# A minibinder against a DUF4145 domain-containing protein

The target is a DUF4145 domain-containing protein from Lactococcus, and the sequence used here may be just one domain of it.

Target sequence: MHFKTIRASNSNYTIEIPDTCPHCGKNMESEQINDVYDRVAKTVALIFRCSINDCHKYFILEYSVNKTTVDTIASFGQLIQYSYNGFQEPAISENIKNLSPVFSETFVEASIAEAKKLTNISGIAYRKAFEFLVKDFASYQNQEKIEEIRTNSLNNVIDMFYKDMPMIKDLLHITRRIGNDETHYYREFTDIDIKDLKKLIYNFSLYINMILDIKEFSQKTN

The site combines strand residues, including Phe3, Thr14, Glu16 and Phe76, with loops that carry the acidic Asp19 and Glu29 and the stretch from Asn66 to Ala74. The binder has 84 residues and meets this surface mainly through its first two helices.

Starting binder: MSRREESIETLKEYARELLAGVRAFERLAREGGDPEELRIALDDLIAGAEFGIRKIAHFDDPELRRLAREARRALRRLRRRRRQ

Structure prediction before any mutation:
């Protein structure tokens, strides 16, 4: 968020403007297209368009305002929470996007749900993304066993295909248990939140990147 | 100029305008302006100051902090006047 003084409905407003598009999550300079002032509600609705070539979608932000009768001040507008989700595109490497497109898609969907404060489903979506990544990497390393990995439980895939890396196996089981807690009616891990789940998934993605880099450079140095 | 630096300069300008507006209001009140117009202006200034000061307080800039302190003092004066 950054502050600007803008003109709308024959008045100047000092308001917060988002740095990122709520649709694509990229940093952009939004174009102010139009505005609506509601004198009864004391609100201004501003219509913006994303400047990103692959997006160009419109979004509306609403501000609570006070119009002053004193000529020397602009009105200050406070962003109304429901009108902006604050979605920021998650950092996913090209290696991960190529390895597991379904992880990348699901992780983005989970990020959007989280930004929209859909707390009942965002953790479930991150758990689903995690399973895709674990299984797709196991399949990459064990191409003769893709069907076995696809149809097996996450617990069994971790035990069977990560057994030779006991610290990674432990990370994956910790992440699995935390992620499974997001699917239950009653929360078991009250001191652990969705940020911790995301951190553990990200750490696993870094491990995968290191392994893929090692394989690439081993092939080049042979 | 960075977006953060632009935001700080925007908020400084807002704070200066707010303080000028308070001074203009206080001058008009001393000169005996229309009571209903003065009441409306007072309510508007208080509402504007309350919104603006909350956002200004998030920035660690010496001039902006000085302006924020002046705006808080002005807000307290306006609130006392409304209660009278």
């Amino acid at each position: 968020m950054h502050f600007k003084t803008i003109r709308a409905s024959n008045s100047n407003y000092t308001i917060e403007i988002p740095d990122t598009c709520p649709h694509c999550g990229k940093n952009m300079e939004s174009e102010q297209i139009n505005d609506v002032y509601d004198r009864v509600a004391k609100t201004v609705a501003l219509i913006f368009r994303c400047s990103i070539n692959d997006c160009h979608k419109y979004f509306i932000l609403e501000y609570s305002v006070n119009k002053t009768t004193v000529d020397t001040i602009a009105s200050f507008g406070q962003l109304i929470q429901y009108s902006y989700n604050g979605f920021q595109e998650p950092a996913i490497s090209e290696n991960i996007k190529n390895l597991s497109p379904v992880f990348s898609e699901t992780f983005v969907e989970a990020s959007i749900a989280e930004a929209k404060k859909l707390t009942n489903i965002s953790g479930i979506a991150y758990r689903k993304a995690f399973e895709f990544l674990v299984k797709d990497f196991a399949s990459y390393q064990n191409q003769e066993k893709i069907e076995e990995i696809r149809t097996n439980s996450l617990n069994n895939v971790i035990d069977m295909f990560y057994k030779d890396m006991p610290m990674i196996k432990d990370l994956l089981h910790i992440t699995r248990r935390i992620g499974n807690d997001e699917t239950h009616y009653y929360r078991e891990f009250t001191d652990i939140d969705i940020k911790d789940l995301k951190k553990l998934i990200y750490n696993f993605s870094l491990y995968i990147n290191m392994i893929l880099d090692i394989k690439e450079f081993s092939q080049k140095t042979n | 100029m960075s977006r953060r630096e632009e935001s700080i300069e925007t908020l400084k300008e807002y704070a200066r305008e707010l303080l000028a507006g308070v001074r203009a209001f206080e001058r008009l009140a001393r000169e005996g302006g229309d009571p209903e117009e003065l009441r409306i202006a007072l309510d508007d200034l208080i509402a504007g100051a309350e919104f603006g000061i909350r956002k200004i307080a998030h920035f660690d800039d010496p001039e902006l902090r000085r302006l924020a302190r002046e705006a808080r003092r002005a807000l307290r004066r306006l609130r006392r006047r409304r209660r009278q």

All structures and binding outcomes described here are computed, not measured. Each step is compared with the working design, meaning the best so far, which at first is the starting binder.

## Helix 2 and the target's Thr68 loop

Step 1. With D44Q and L45M, the binder's predicted hold on the target is essentially unchanged. In helix 2, Asp44 rests against target Thr68 and hydrogen bonds to the backbone of Thr69; glutamine keeps the packing but not the bond. Met45 settles against target Ile73, which leucine only grazes, while binder Arg3 loses some contact with target Asp19. Gains and losses may cancel, and neither substitution is kept.

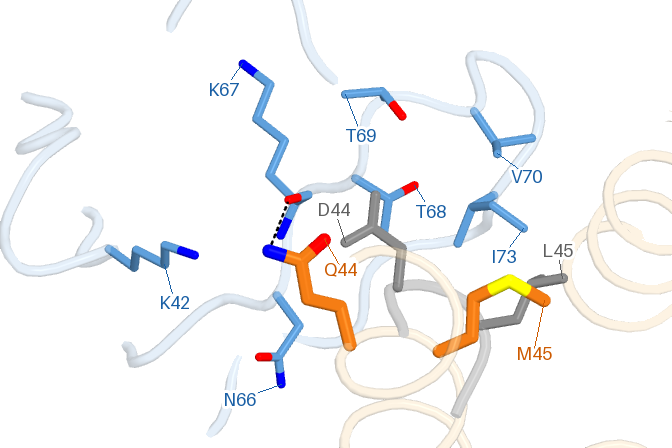
D44Q and L45M beside target Thr68, Thr69 and Ile73, with old side chains in gray, new ones in orange and target residues in blue. These views use one predicted model apiece and draw its polar contacts as dashes; only those that persist from model to model count as bonds in the text.

## Helix 1, the acidic patch and the strands

Step 2. In this model, R3S appears to leave the binder worse at binding the target. Arg3, at the start of helix 1, forms salt bridges with target Asp19 and Glu29, hydrogen bonds to the backbones of Asp19 and Met28, and lies against His2. The variant has no reliable modelled placement, but serine probably lacks the reach and charge this acidic patch favors. Arg3 stays.

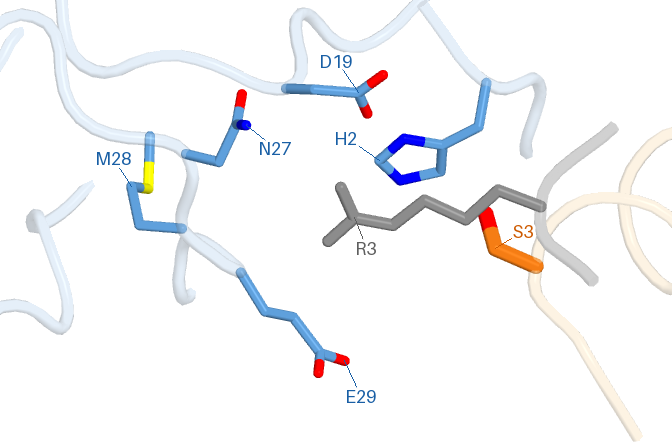
R3S near target His2, Asp19, Met28 and Glu29.

Step 3. The substitutions are L11V, Y14L, D44Q and F51T, and the predicted effect is a far looser hold. In the working design, Leu11 touches target Phe3, Tyr14 touches target Thr14 and Phe76, and Phe51 also meets Phe76. All three become smaller while Asp44 changes beside the target's Thr68 loop. Thinner hydrophobic packing is a plausible cause, but the bound arrangement is uncertain and no single substitution can be blamed. The set is dropped.

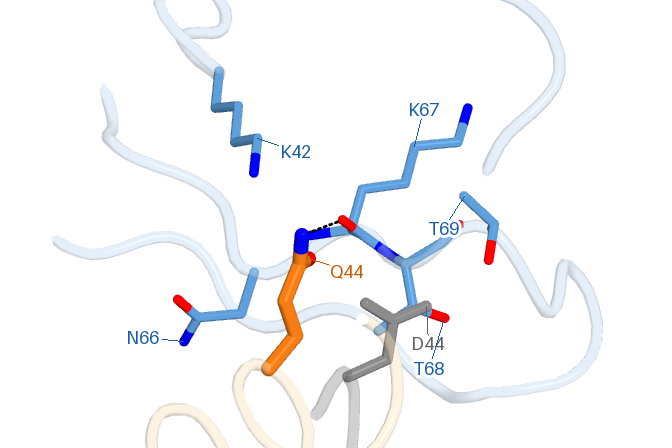
D44Q, one of this step's substitutions, beside target Asn66 through Thr69.

Step 4. Modelling suggests that, with R3N and Y14K, the binder loses a great deal of affinity. Asparagine cannot reproduce the salt bridges of binder Arg3, and lysine puts a charge where the Tyr14 ring covers target Thr14 and Phe76. Either could hurt, and no dependable structure emerges to tell them apart. Both are discarded.

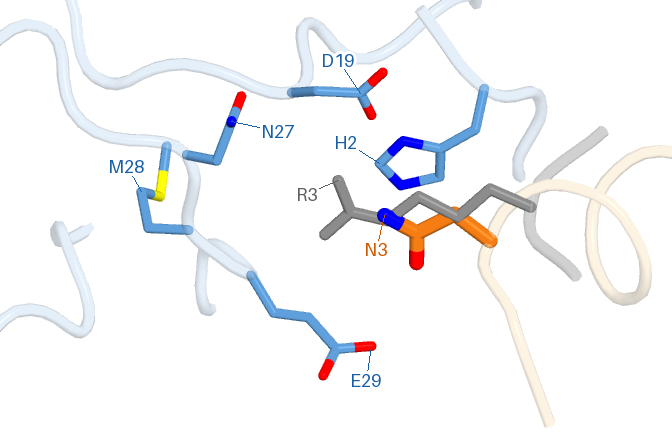
R3N near target His2, Asp19 and Glu29.

Step 5. The Y14V variant's predicted grip is looser than before. This time the binder's Tyr14 is tested alone. The new contacts are uncertain, but short, branched valine probably cannot span target Thr14 and Phe76, and it is a relatively poor helix former. Tyrosine remains.

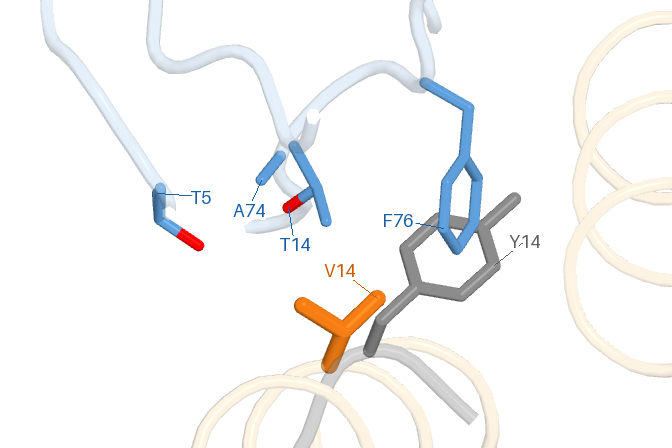
Y14V with target Thr5, Thr14, Ala74 and Phe76.

Step 6. With S7P and G52Y, the modelled hold loosens sharply. Binder Ser7 sits against target Phe3 and hydrogen bonds to its backbone, while Gly52 in helix 2 just reaches target Phe76. Proline removes the hydroxyl and may distort helix 1, and tyrosine may not fit where glycine does. Both explanations are inferences, since the variant cannot be placed with confidence. Neither substitution is carried forward.

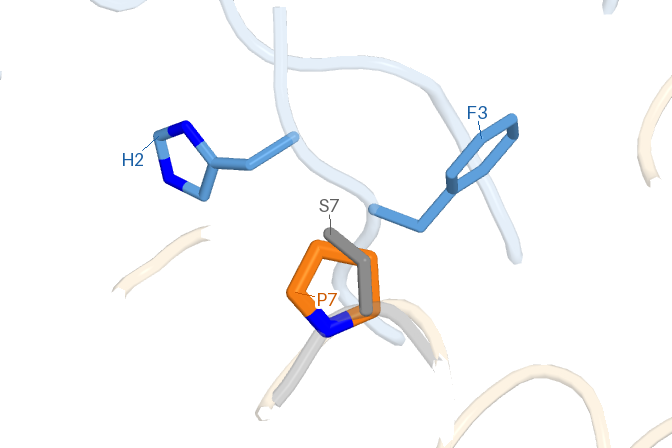
S7P beside target His2 and Phe3, with the variant laid onto the working design's pose.

Step 7. In this model, L11F and R54H appear to leave the binder no better or worse at binding. Phe11 keeps leucine's contact with target Phe3 and extends to Thr14, but binder Phe59 comes away from Phe3. Arg54 only brushes target Gln78, and histidine finds no lasting partner. Packing seems merely redistributed, and the working design stands.

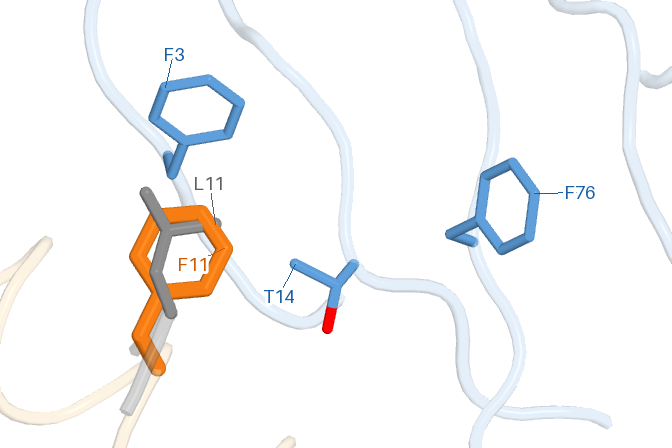
L11F among target Phe3, Thr14 and Phe76.

Step 8. The change is T10Q with Y14L, and the computed hold is far looser. Binder Thr10 lies against target Phe3 and Lys4, one helical turn from Tyr14, so the pair alters neighboring parts of the surface facing the strands. Without a trustworthy bound structure, the loss cannot be assigned to the longer polar glutamine or to the missing ring. The pair is dropped.

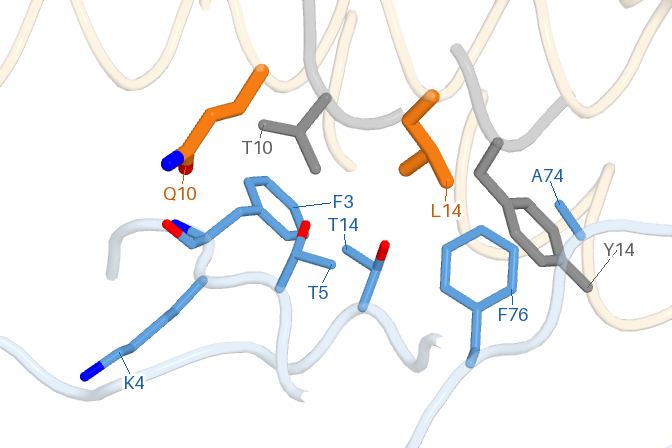
T10Q and Y14L with target Phe3, Lys4, Thr14 and Phe76.

Step 9. Modelling suggests that the binder retains about the same affinity with T10I. Isoleucine contacts target Phe3 and Lys4 as threonine does, so the hydroxyl seems dispensable. Elsewhere, binder Tyr14 trades target Thr14 for Ser75, binder Arg3 shifts its packing from target Asp19 to Glu29, and binder His58 meets target Met1. Thr10 stays.

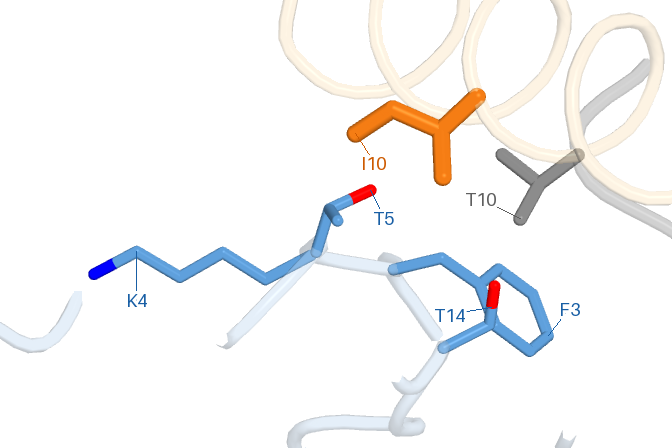
T10I beside target Phe3 and Lys4.

Step 10. The variant carrying R3H and S7I has a far looser predicted grip. Histidine is shorter than arginine and mostly uncharged, making it a poorer partner for target Asp19 and Glu29. Isoleucine has no hydroxyl to offer the backbone of target Phe3. The start of helix 1 may thus lose its polar anchoring, although the complex is too uncertain to confirm this. Neither is kept.

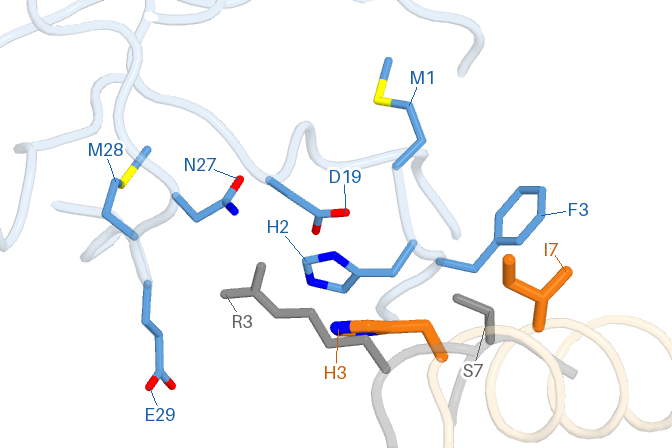
R3H and S7I with target His2, Phe3, Asp19 and Glu29.

Step 11. With Y14L, E17N, G21T and D44H, the predicted hold is about the same. Leu14 still contacts target Thr14 and Phe76 and adds Ala74, so a ring is not indispensable here. Thr21 presses against target Val70 and Ile73, which glycine scarcely reaches, and binder Phe25, Lys55 and Ile56 also gain packing. Against that, Asn17 and His44 give up hydrogen bonds to the backbones of target Ala74 and Thr69, and binder Arg3 loses its bonds to the target backbone.

Y14L also appears in steps 3 and 8, so its effect may depend on its companions, or those companions may cause the losses themselves. The working design remains the starting binder.

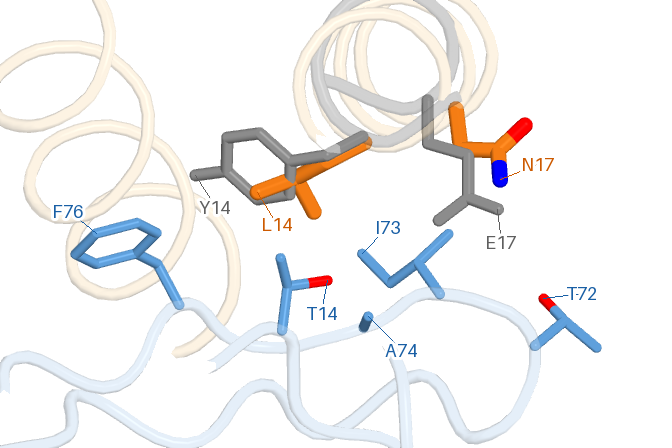
Y14L and E17N with target Thr14, Ile73, Ala74 and Phe76.

## The surface around target Phe76 and Ala74

Step 12. In this model, F51W and K55A appear to leave the binder far better at binding the target. Phe51 in helix 2 contacts only target Phe76, whereas tryptophan also spreads over Ser64, Val65, Asn66 and Gln78. Ala55 gives up lysine's salt bridge with target Glu16 but stays against Phe3 and Phe76, and binder Tyr14 picks up target Ser75.

The larger ring probably buries more surface, and alanine one turn away may give it room, though this step does not separate their effects. Both enter the working design.

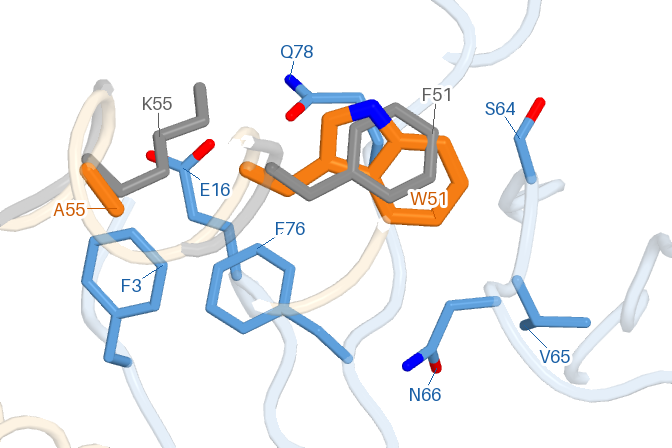
F51W and K55A with target Phe3, Glu16, Asn66, Phe76 and Gln78.

Step 13. The substitution is L18N, and the predicted effect is a tighter hold. Local contacts do not explain it, since leucine and asparagine at this helix 1 position both only skim target Ala74. Farther away, binder Glu6 gains a hydrogen bond to target His2, binder Asp44 exchanges a bond to target Asn66 for packing and a backbone bond at Lys67, and binder Trp51 and Tyr14 shed some packing. A small shift in how the binder sits is possible. Asn18 is carried forward.

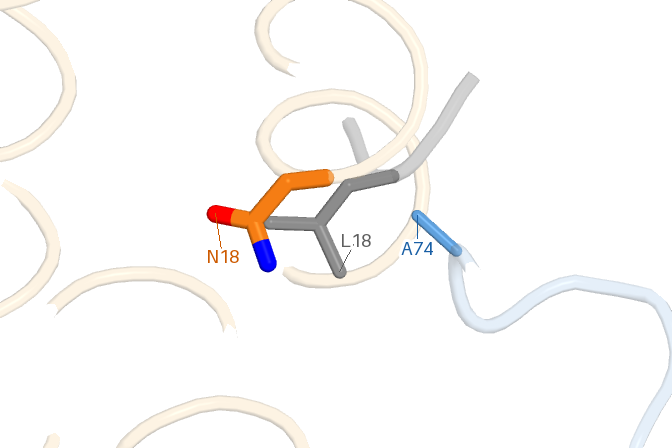
L18N beside target Ala74.

## Along helix 2, from the target's loop to its strands

Step 14. Modelling suggests that affinity is roughly preserved with E17Q, I40A, D44S and F59Y. Gln17 touches target Ala74 more fully than glutamate does, and Tyr59 keeps phenylalanine's contact with target Phe3. Ala40 no longer reaches target Thr68, while Ser44 replaces aspartate's contacts along that loop with a bond from its own backbone to Asn66. Reduced contact with the loop seems tolerable in this combination, but the set is not adopted.

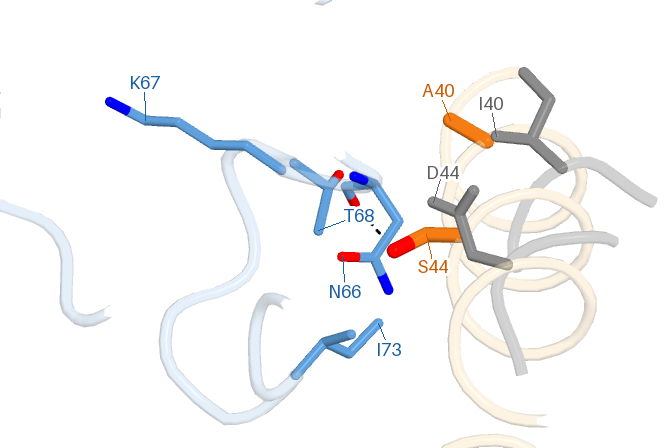
D44S and I40A beside target Asn66, Lys67, Thr68 and Ile73.

Step 15. The H58K variant's predicted grip is no tighter or looser than before. Lysine lies against target Phe3 as histidine does and adds a salt bridge with Glu16. Binder Trp51 takes over from Arg54 in hydrogen bonding to target Gln78, while binder Asp44 loses target Lys67. The salt bridge may be offset by these losses or by the cost of shedding water. The working design keeps His58.

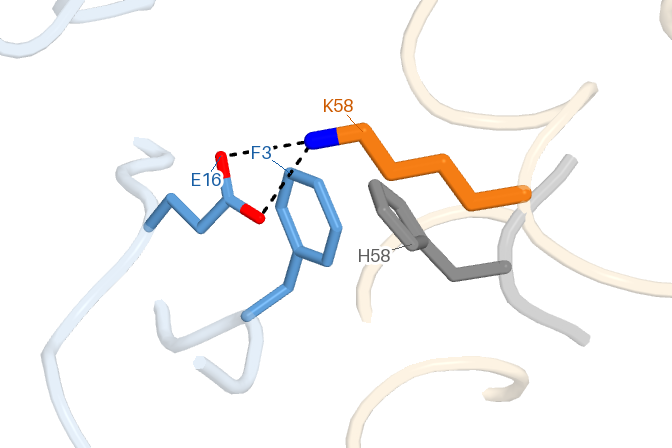
H58K with target Phe3 and Glu16.

Step 16. With A41Q, D44E, G48A and H58K, the modelled hold tightens. Gln41 packs against target Val70 and Ile73, where alanine makes little contact. Glu44 moves along the target loop, leaving Asn66 and Lys67 to lie against Thr68, Thr69 and Ile73 and bond to both the backbone and side chain of Thr69. Ala48 puts a methyl group against target Phe76 and may steady the helix, and Lys58 again pairs with target Glu16.

Because H58K alone is neutral, the gain probably needs one or more of the other three. All four join the working design.

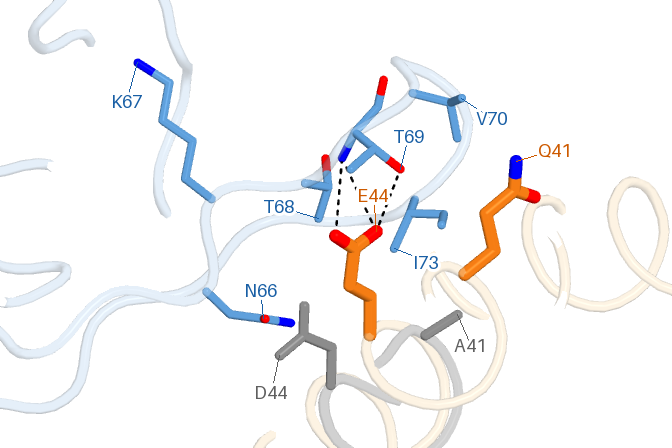
D44E and A41Q with target Thr68, Thr69, Val70 and Ile73.

Step 17. In this model, W51H appears to leave the binder worse at binding. Trp51 now spans target Phe3, Thr14, Phe76 and Gln78 and hydrogen bonds to Gln78, whereas histidine retains only Phe76. Binder Lys58 also loses target Phe3, and a new bond from binder Asn18 to the backbone of target Ala74 does not make up the difference. This isolated substitution supports the value of a broad ring, and Trp51 stays.

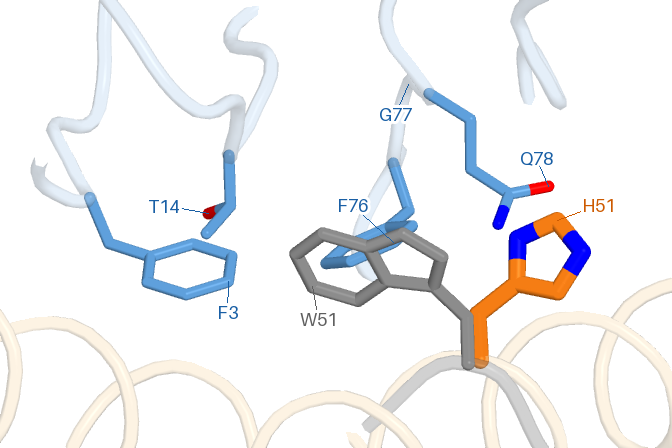
W51H with target Phe3, Thr14, Phe76 and Gln78.

## The whole interface

The best design comes from step 16. It carries L18N, A41Q, D44E, G48A, F51W, K55A and H58K, has a confidently modelled interface, and is predicted to bind far better than the starting binder.

Final binder: MSRREESIETLKEYARENLAGVRAFERLAREGGDPEELRIQLDELIAAAEWGIRAIAKFDDPELRRLAREARRALRRLRRRRRQ

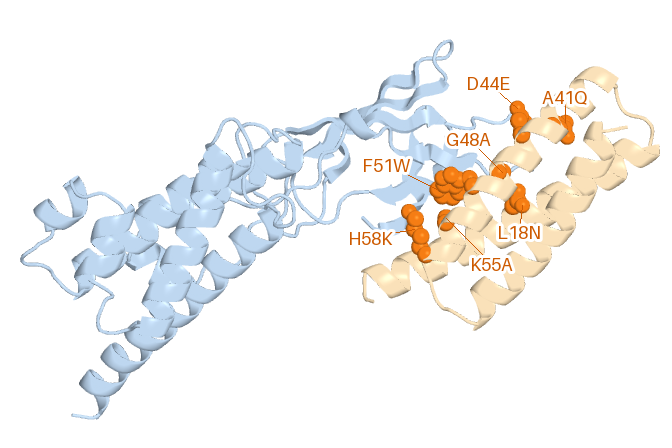
The final complex, with the target in pale blue, the binder in pale orange and side chains that differ from the start as orange spheres.

The predictions favor broad hydrophobic cover over target Phe3 and Phe76. On the binder, that means tryptophan at position 51, flanked by small alanines at 47, 48 and 55, with Leu11, Tyr14 and Phe59 completing the surface. They also favor polar anchors on either side. At one end, the binder's long, cationic Arg3 meets target Asp19 and Glu29, and its small Ser7 bonds to the backbone of target Phe3. At the other, binder Gln41 and Glu44, favored as part of a group, reach the target loop from Thr68 to Ile73. Binder Asn18 helps for unclear reasons, while a salt bridge to target Glu16 appears optional.

The predictions argue against short, neutral replacements for binder Arg3, valine at position 14 and histidine at 51. Proline or isoleucine at 7, lysine at 14, threonine at 51 and tyrosine at 52 also warrant caution, although each fares poorly only in tests alongside other substitutions. Leucine at 14 is tolerated only in a variant that adds packing nearby, so tyrosine remains the safer choice.